A nanobody against a Kurthia GRAM domain protein, edit by edit

The starting design is a 124-residue nanobody that sits against a GRAM domain protein from Kurthia, mainly through its CDR3 loop. Nothing here has been assayed: the structures and all effects on binding are a model's predictions.

Target sequence, possibly one domain of the protein: MENTTSISTHLHAFLNKNERVQVQLVGNFAYVHAETKGTLFATNERICFYAHDDSAFLTFDYYEIDAVILHPDEVIFYNQGERHILSDIEQGNVEEFNQFVIDRMQIKS

Starting nanobody: QVQLQESGGGLVQAGGSLKLSCTASGLTLSNYNMGWFRQIARKKREFVASILAISGKTNYLDSVKGRFIISRDDAKNTLYLQMNSLKPEDTAVYYCAAIPYKNWFRDDEFWDYWGQGTQVTVSS

Predicted structure:
Amino acid sequence: MENTTSISTHLHAFLNKNERVQVQLVGNFAYVHAETKGTLFATNERICFYAHDDSAFLTFDYYEIDAVILHPDEVIFYNQGERHILSDIEQGNVEEFNQFVIDRMQIKS
Amino acid sequence: QVQLQESGGGLVQAGGSLKLSCTASGLTLSNYNMGWFRQIARKKREFVASILAISGKTNYLDSVKGRFIISRDDAKNTLYLQMNSLKPEDTAVYYCAAIPYKNWFRDDEFWDYWGQGTQVTVSS
Repeated sequence: MENTTSISTHLHAFLNKNERVQVQLVGNFAYVHAETKGTLFATNERICFYAHDDSAFLTFDYYEIDAVILHPDEVIFYNQGERHILSDIEQGNVEEFNQFVIDRMQIKS
Repeated sequence: QVQLQESGGGLVQAGGSLKLSCTASGLTLSNYNMGWFRQIARKKREFVASILAISGKTNYLDSVKGRFIISRDDAKNTLYLQMNSLKPEDTAVYYCAAIPYKNWFRDDEFWDYWGQGTQVTVSS
């Protein structure tokens, strides 16, 4: 049986017309009262998280990000005073992701 | 202040169609992800369909995909659900719901505004 749905198809359903994913990571993202596996990605417009179980899609505008805390194995950022962590990263480059986000924060500030 | 009011429910035979409407006041639809949920007796409320505020893209419960069509009319501040090829298992109370545009959740507990519901009964 062929899988007719992919992660990129689900991501496309939530993205704006001219929004493009630039960097992404796969790992466990803490939100609400749980951690869930998904893709954290930075686009030309914002940071987004897509839960792989199709339970949630979250967005974080660059101008609302207060800080990025550098860590070799995790992505840690603050958005409007709340800390967000992507852990157990299976795919992607943490350093590249952090640098992209930091560069975008400077453009939006 | 915010009110969502559903209409268009009723009794219909299997294979029939109904069109539900949800008129909003106190909010502007284009700032919200809008959705339909349904509650079948003794079960938790389940996601049926949504339409995203900015992109207009739609999502559907697998069992209704191809039969139900969500749409909106921003000028009338009204959300619609066209339900075709109805089956007895579609019998439920249908609710209109809204959540601000930035986030979307499948779980009903995260949605901010709700209508009172409209009964849809599909007889065989």

Numbering runs sequentially along each chain, not by an antibody scheme. The binder's CDR3 lies along a target strand, Ala56 to Phe60, with Lys102, Asn103, Trp104 and Arg106 hydrogen bonding to the strand and the loop before it. The binder's Phe105 and Phe110 meet the target's Tyr31 and Val32, respectively, while CDR2 rests by a helix carrying the target's Ala13 and Phe14. Each design is made from, and compared with, the best so far, called the reference.

1. Problem: The binder's Ile99, in CDR3, makes no lasting contact with the target. What does I99L do? Solution: The edit is expected to enhance affinity, and this design becomes the reference. Leu99 makes no steady contact either, so the contacts do not explain the gain; moving the side chain's branch point may help the loop settle.

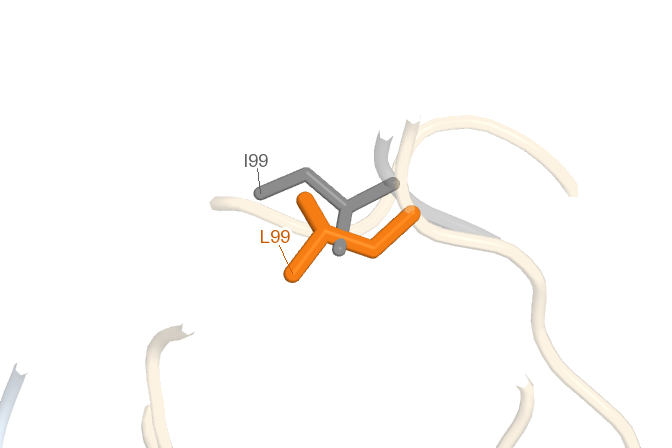
I99L, with no target residue near enough to draw; close-ups show old side chains in gray, new ones in orange and target residues in blue. In every panel, a dashed line is a polar contact in that particular model; the text counts only contacts that most of the models share.

2. Problem: The binder's Phe105 lies against the target's Tyr31, Ala56 and Leu58. How does F105L fare? Solution: The predicted loss is large, and the reference stays. The model cannot place this nanobody with confidence. Leucine is still hydrophobic, so the patch probably needs the breadth of a flat aromatic ring.

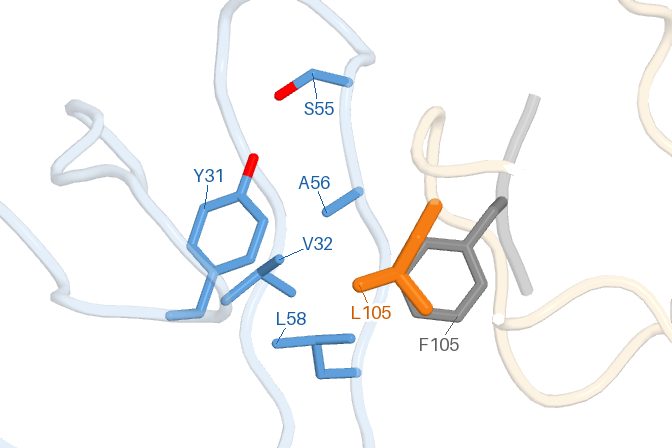
F105L beside the target's Tyr31, Ala56 and Leu58.

3. Problem: The binder's Leu52, in CDR2, touches the target's Phe14. Its Trp104 touches Phe14 and Ala56 and hydrogen bonds, backbone to backbone, with the target's Phe57. What follows from L52F with W104T? Solution: The modelled interface deteriorates sharply, and both edits are dropped. No reliable pose emerges. Changing both neighbours of Phe14 may spoil the fit around it, but this design cannot separate their effects.

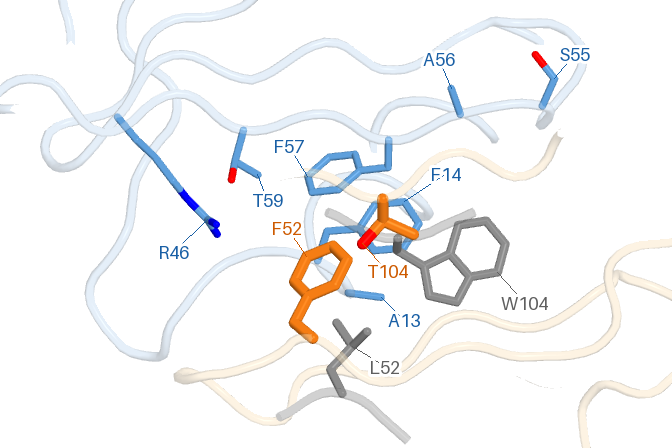
W104T and L52F with the target's Phe14, Ala56 and Phe57.

4. Problem: The binder's Lys102 rests on the target's Thr59 and forms a salt bridge with Glu64. What happens with K102D? Solution: The edit is expected to reduce affinity greatly and is not kept. The binding position becomes uncertain, plausibly because a short, negative side chain now faces the target's acidic Asp61 and Glu64.

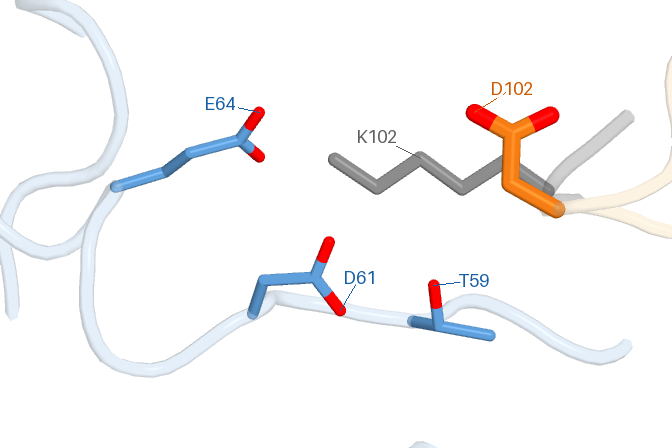
K102D near the target's Thr59, Asp61 and Glu64.

5. Problem: The binder's Asn59, in CDR2, only grazes the target's Ala13 and Phe14, while its Phe105 covers Tyr31, Ala56 and Leu58. How do N59W and F105T fare together? Solution: They bring a large predicted loss, leaving the reference unchanged. The model finds no convincing arrangement. Losing the ring at 105 could be enough, as in design 2, so the effect of the bulky tryptophan remains unknown.

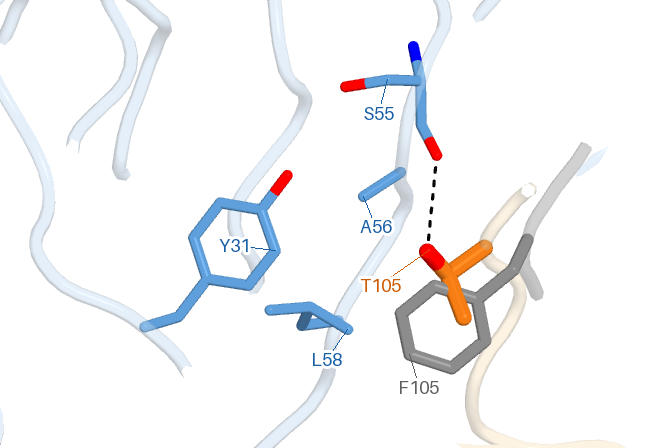
F105T beside the target's Tyr31, Ala56 and Leu58.

6. Problem: The binder's Trp104 spans the target's Phe14 and Ala56, its backbone paired with Phe57. What does W104I do? Solution: The modelled interface deteriorates severely, and tryptophan stays. No dependable pose remains. Isoleucine offers the same backbone groups and a nonpolar side chain, but probably too little surface to bridge helix and strand.

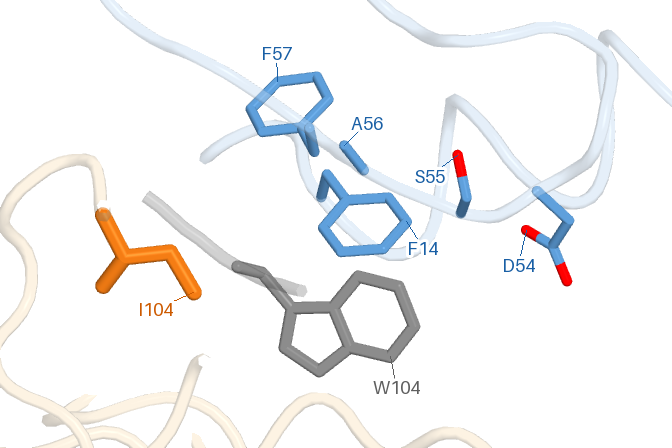
W104I, laid onto the earlier design's pose, with the target's Phe14, Ala56 and Phe57.

7. Problem: The binder's Lys102 meets the target's Thr59 and Glu64, and its Phe105 meets Tyr31, Ala56 and Leu58. What comes of K102R with F105S? Solution: The pair is expected to reduce affinity sharply and is set aside. The nanobody's placement is unresolved. Arginine preserves the charge, whereas small, polar serine gives up the ring, making F105S the likelier cause, though neither edit is isolated.

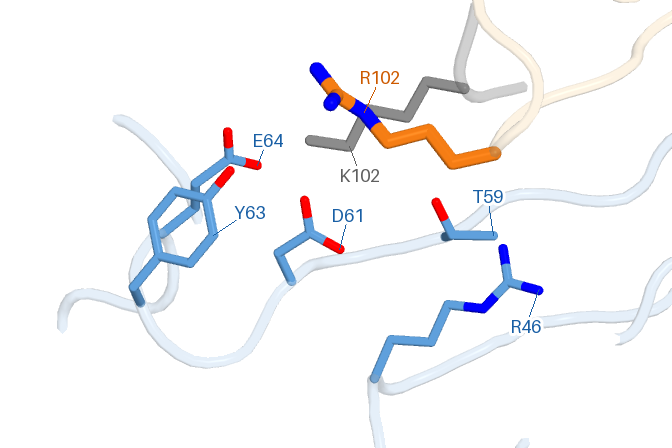
K102R near the target's Thr59, Asp61 and Glu64.

8. Problem: The binder's Asn103 touches the target's Leu58 and hydrogen bonds to the backbone of Thr59. How does N103S fare? Solution: A large predicted loss leaves the reference in place. The model no longer docks the nanobody confidently. Serine can hydrogen bond too, but may be too short to do the amide's job at the strand edge.

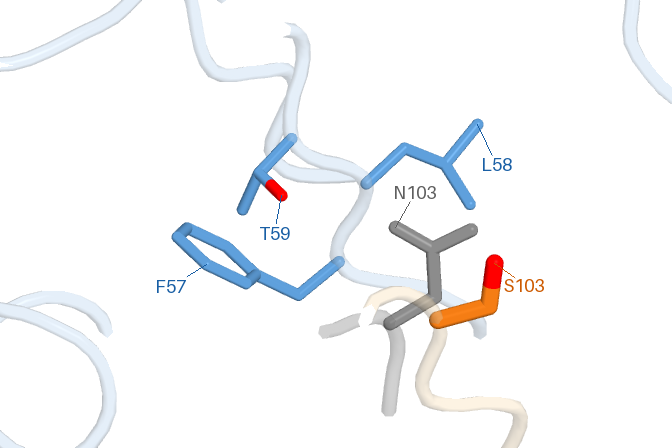
N103S beside the target's Phe57, Leu58 and Thr59.

9. Problem: The binder's Leu52 leans on the target's Phe14. What happens with L52Q? Solution: Predicted affinity is essentially unchanged, and the reference keeps leucine. Gln52 leans on Phe14 as well, suggesting that this contact accepts a polar side chain of similar size.

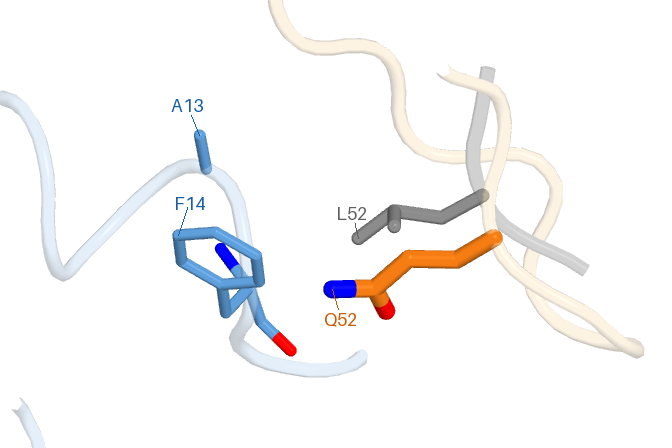
L52Q with the target's Ala13 and Phe14.

10. Problem: The binder's Lys102 lies along the target's Thr59 and pairs with Glu64. What does K102E do? Solution: The modelled interface deteriorates, so lysine stays. Glu102 hydrogen bonds to Thr59 through its backbone, but the salt bridge is gone. Charge repulsion is the likely cost; being longer and more flexible, glutamate may escape it better than aspartate does.

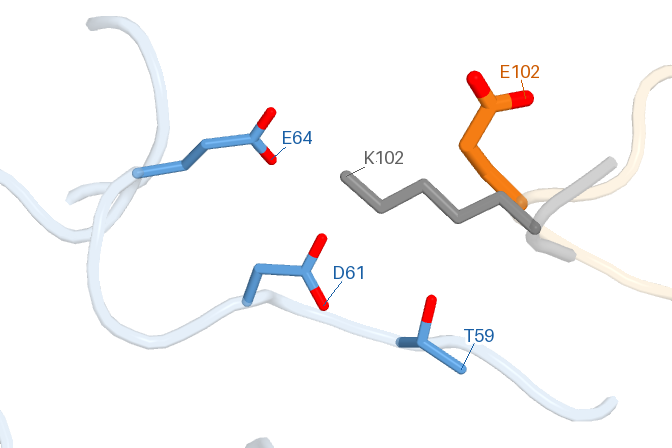
K102E near the target's Thr59, Asp61 and Glu64.

11. Problem: The binder's Ser55, in CDR2, brushes the target's Asn16, and its Lys102 contacts Thr59 and Glu64. How do S55R and K102R fare together? Solution: The result is a predicted loss, and neither is carried forward. Arg55 only skims the target's His12, Leu15 and Lys17, while Arg102 forms a salt bridge with Asp61 in place of the lysine's contacts. Either the shifted bridge or a positive charge near Lys17 could be responsible.

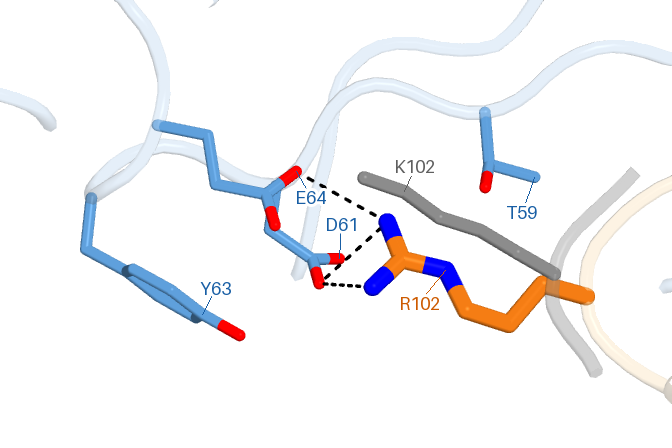
K102R with the target's Thr59, Asp61 and Glu64.

12. Problem: The binder's Trp104 lies against the target's Phe14 and Ala56 and bonds to the Phe57 backbone. What follows from W104T alone? Solution: It is expected to reduce affinity greatly, and the reference stands. The pose becomes unreliable, presumably because threonine leaves much of the tryptophan's space empty. This edit suffices to account for design 3, leaving L52F unjudged.

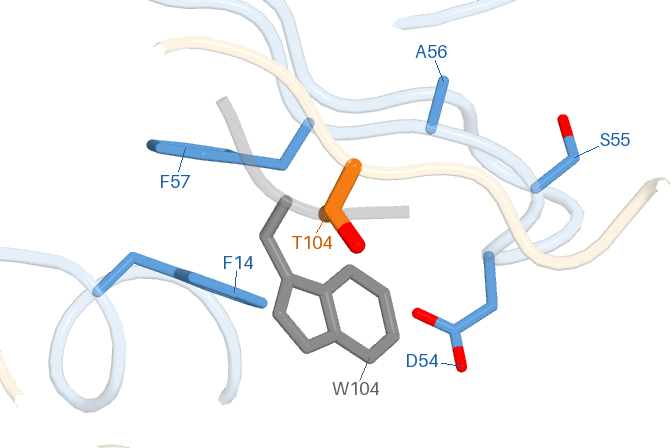
W104T beside the target's Phe14, Ala56 and Phe57.

13. Problem: What does W104V do where the binder's Trp104 meets the target's Phe14, Ala56 and Phe57? Solution: Another large predicted loss results, and the edit is discarded. The model settles on no trustworthy pose. Valine resembles threonine in shape but lacks its hydroxyl, which points to missing bulk more than unwanted polarity.

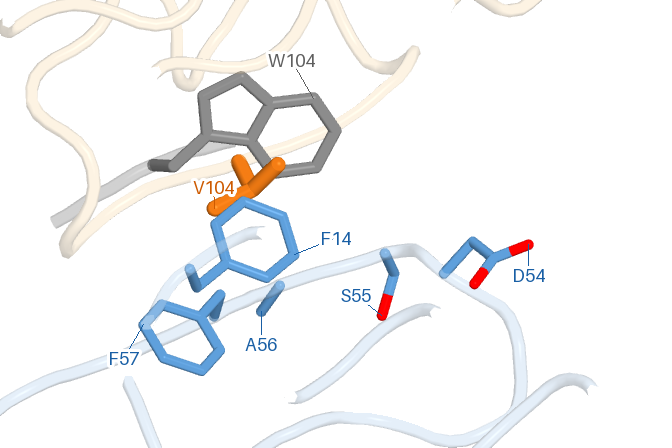
W104V beside the target's Phe14, Ala56 and Phe57.

14. Problem: The binder's Asn103 sits against the target's Leu58 while bonding to the Thr59 backbone. What happens with N103F? Solution: The modelled interface deteriorates badly, and asparagine stays. The placement is again uncertain. A phenyl ring might suit leucine, but it cannot supply the hydrogen bond and may crowd the strand.

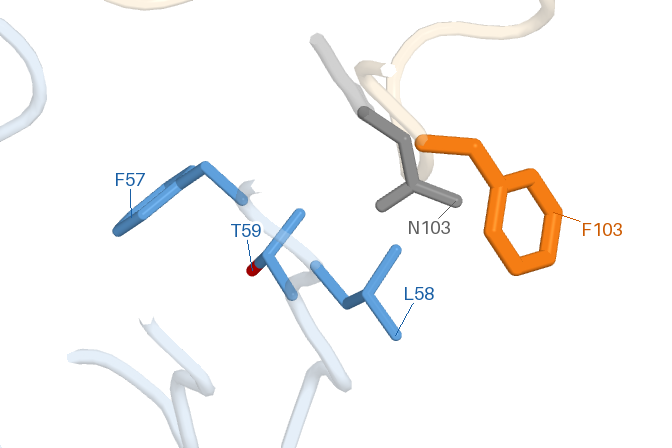
N103F beside the target's Phe57, Leu58 and Thr59.

15. Problem: The binder's Trp104 sets its indole against the target's Phe14 and Ala56, beside Phe57. How does W104F fare? Solution: The predicted loss is large, so the reference is unchanged. Even with an aromatic ring, no secure pose is found. The site appears to need the size and shape of tryptophan's fused rings.

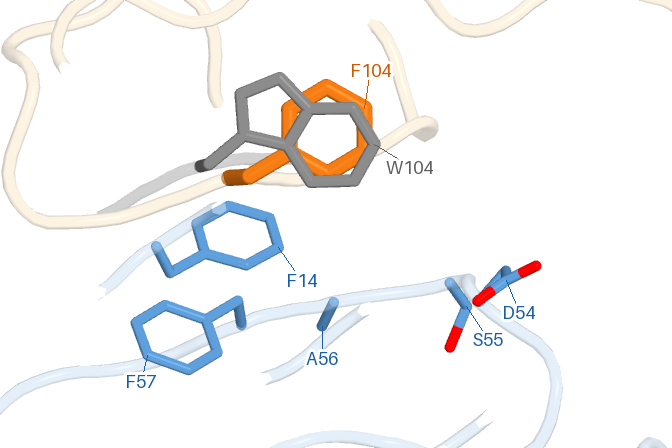
W104F beside the target's Phe14, Ala56 and Phe57.

16. Problem: The binder's Phe105 rests on the target's Tyr31, Ala56 and Leu58. What does F105Y do? Solution: The modelled interface improves, and this design becomes the reference, with Leu99 retained. Tyr105 touches the same residues, consistent with a need for a ring. Its hydroxyl may suit a partly exposed edge, but no new hydrogen bond appears to explain the gain.

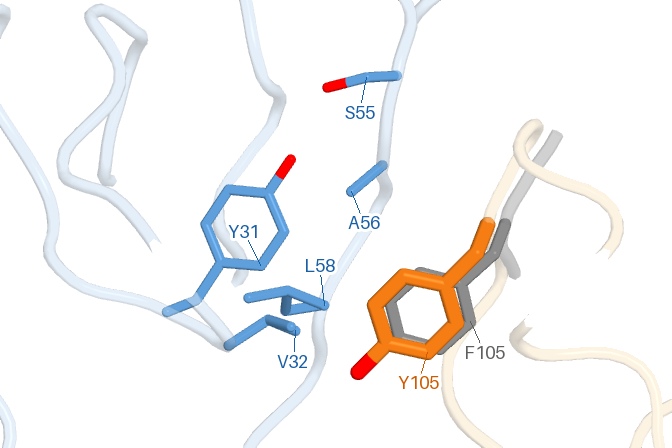
F105Y beside the target's Tyr31, Ala56 and Leu58.

17. Problem: In this reference, the binder's Lys102 forms salt bridges with the target's Asp61 and Glu64, and its Asn103 contacts Leu58 and the Thr59 backbone. What comes of K102R with N103S? Solution: The pair is expected to reduce affinity sharply and is dropped. The model cannot position the nanobody reliably. N103S alone does as much in design 8, so it may be sufficient here; arginine's share is unknown.

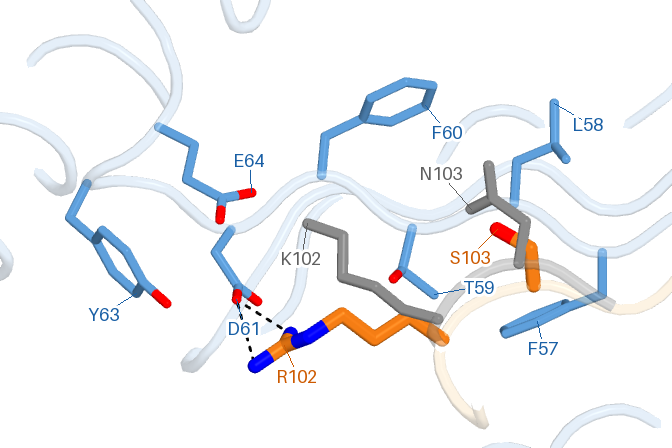
K102R and N103S with the target's Leu58, Thr59, Asp61 and Glu64.

18. Problem: The binder's Lys57, in CDR2, touches the target's Ala13 and hydrogen bonds to the backbones of His12 and Leu15. Its Tyr101, in CDR3, has no steady target contact. How do K57G and Y101P fare together? Solution: They give a predicted gain, and both enter the reference. Gly57 merely grazes Ala13, and Pro101 has no lasting contact. Elsewhere, the binder's Ile54 now touches the target's Asn16, its Ser55 hydrogen bonds to the Ala13 backbone, and its Lys102 backbone bonds to Thr59. Glycine may let CDR2 settle closer and proline may stiffen CDR3, but neither can be credited alone.

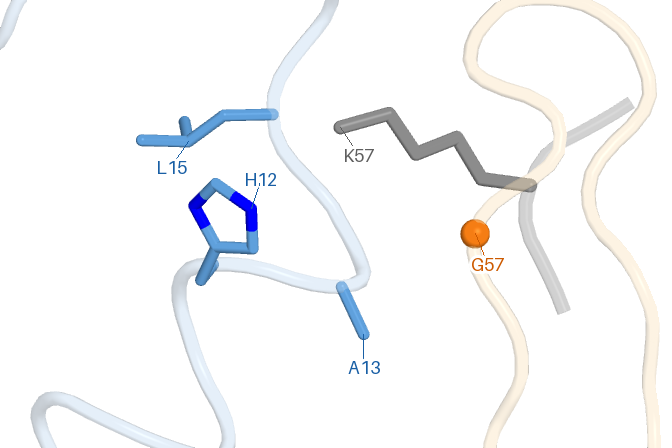
K57G near the target's His12, Ala13 and Leu15.

Design 18 is the best overall, carrying I99L, K57G, Y101P and F105Y. Its interface is confidently modelled and represents a large predicted gain over the start.

Final nanobody: QVQLQESGGGLVQAGGSLKLSCTASGLTLSNYNMGWFRQIARKKREFVASILAISGGTNYLDSVKGRFIISRDDAKNTLYLQMNSLKPEDTAVYYCAALPPKNWYRDDEFWDYWGQGTQVTVSS

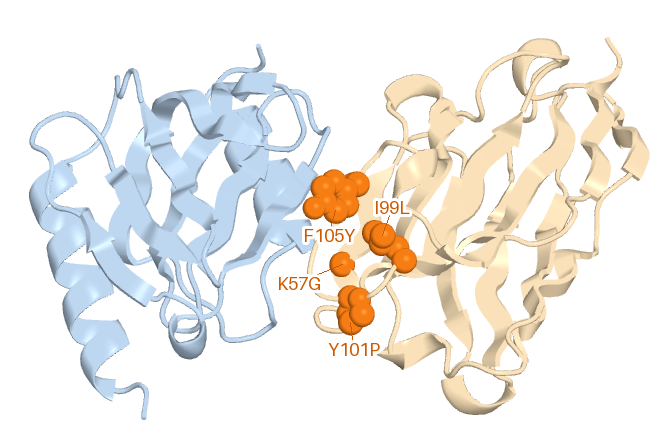
The whole final complex, with the target pale blue, the binder pale orange and side chains that differ from the start as orange spheres.

For this target, the predictions favor a binder whose CDR3 follows the strand from Ala56 to Phe60, with positions 102 to 105 carrying the interface. They favor lysine at 102, facing the target's Asp61 and Glu64, and asparagine at 103, bonding to the Thr59 backbone. Position 104 calls for tryptophan against the target's Phe14 and Ala56, and 105 for an aromatic ring, preferably tyrosine, over Tyr31, Ala56 and Leu58. The binder's Arg106 and Phe110 extend the contact but are untested.

The predictions argue against acidic residues at 102, serine or phenylalanine at 103, anything smaller than tryptophan at 104, and loss of the ring at 105. Arginine at 102 appears only in combinations, all predicted losses. There is more freedom around this core: position 52 accepts leucine or glutamine, and the predictions favor leucine at 99 and glycine at 57 paired with proline at 101, although these residues have little or no direct contact with the target.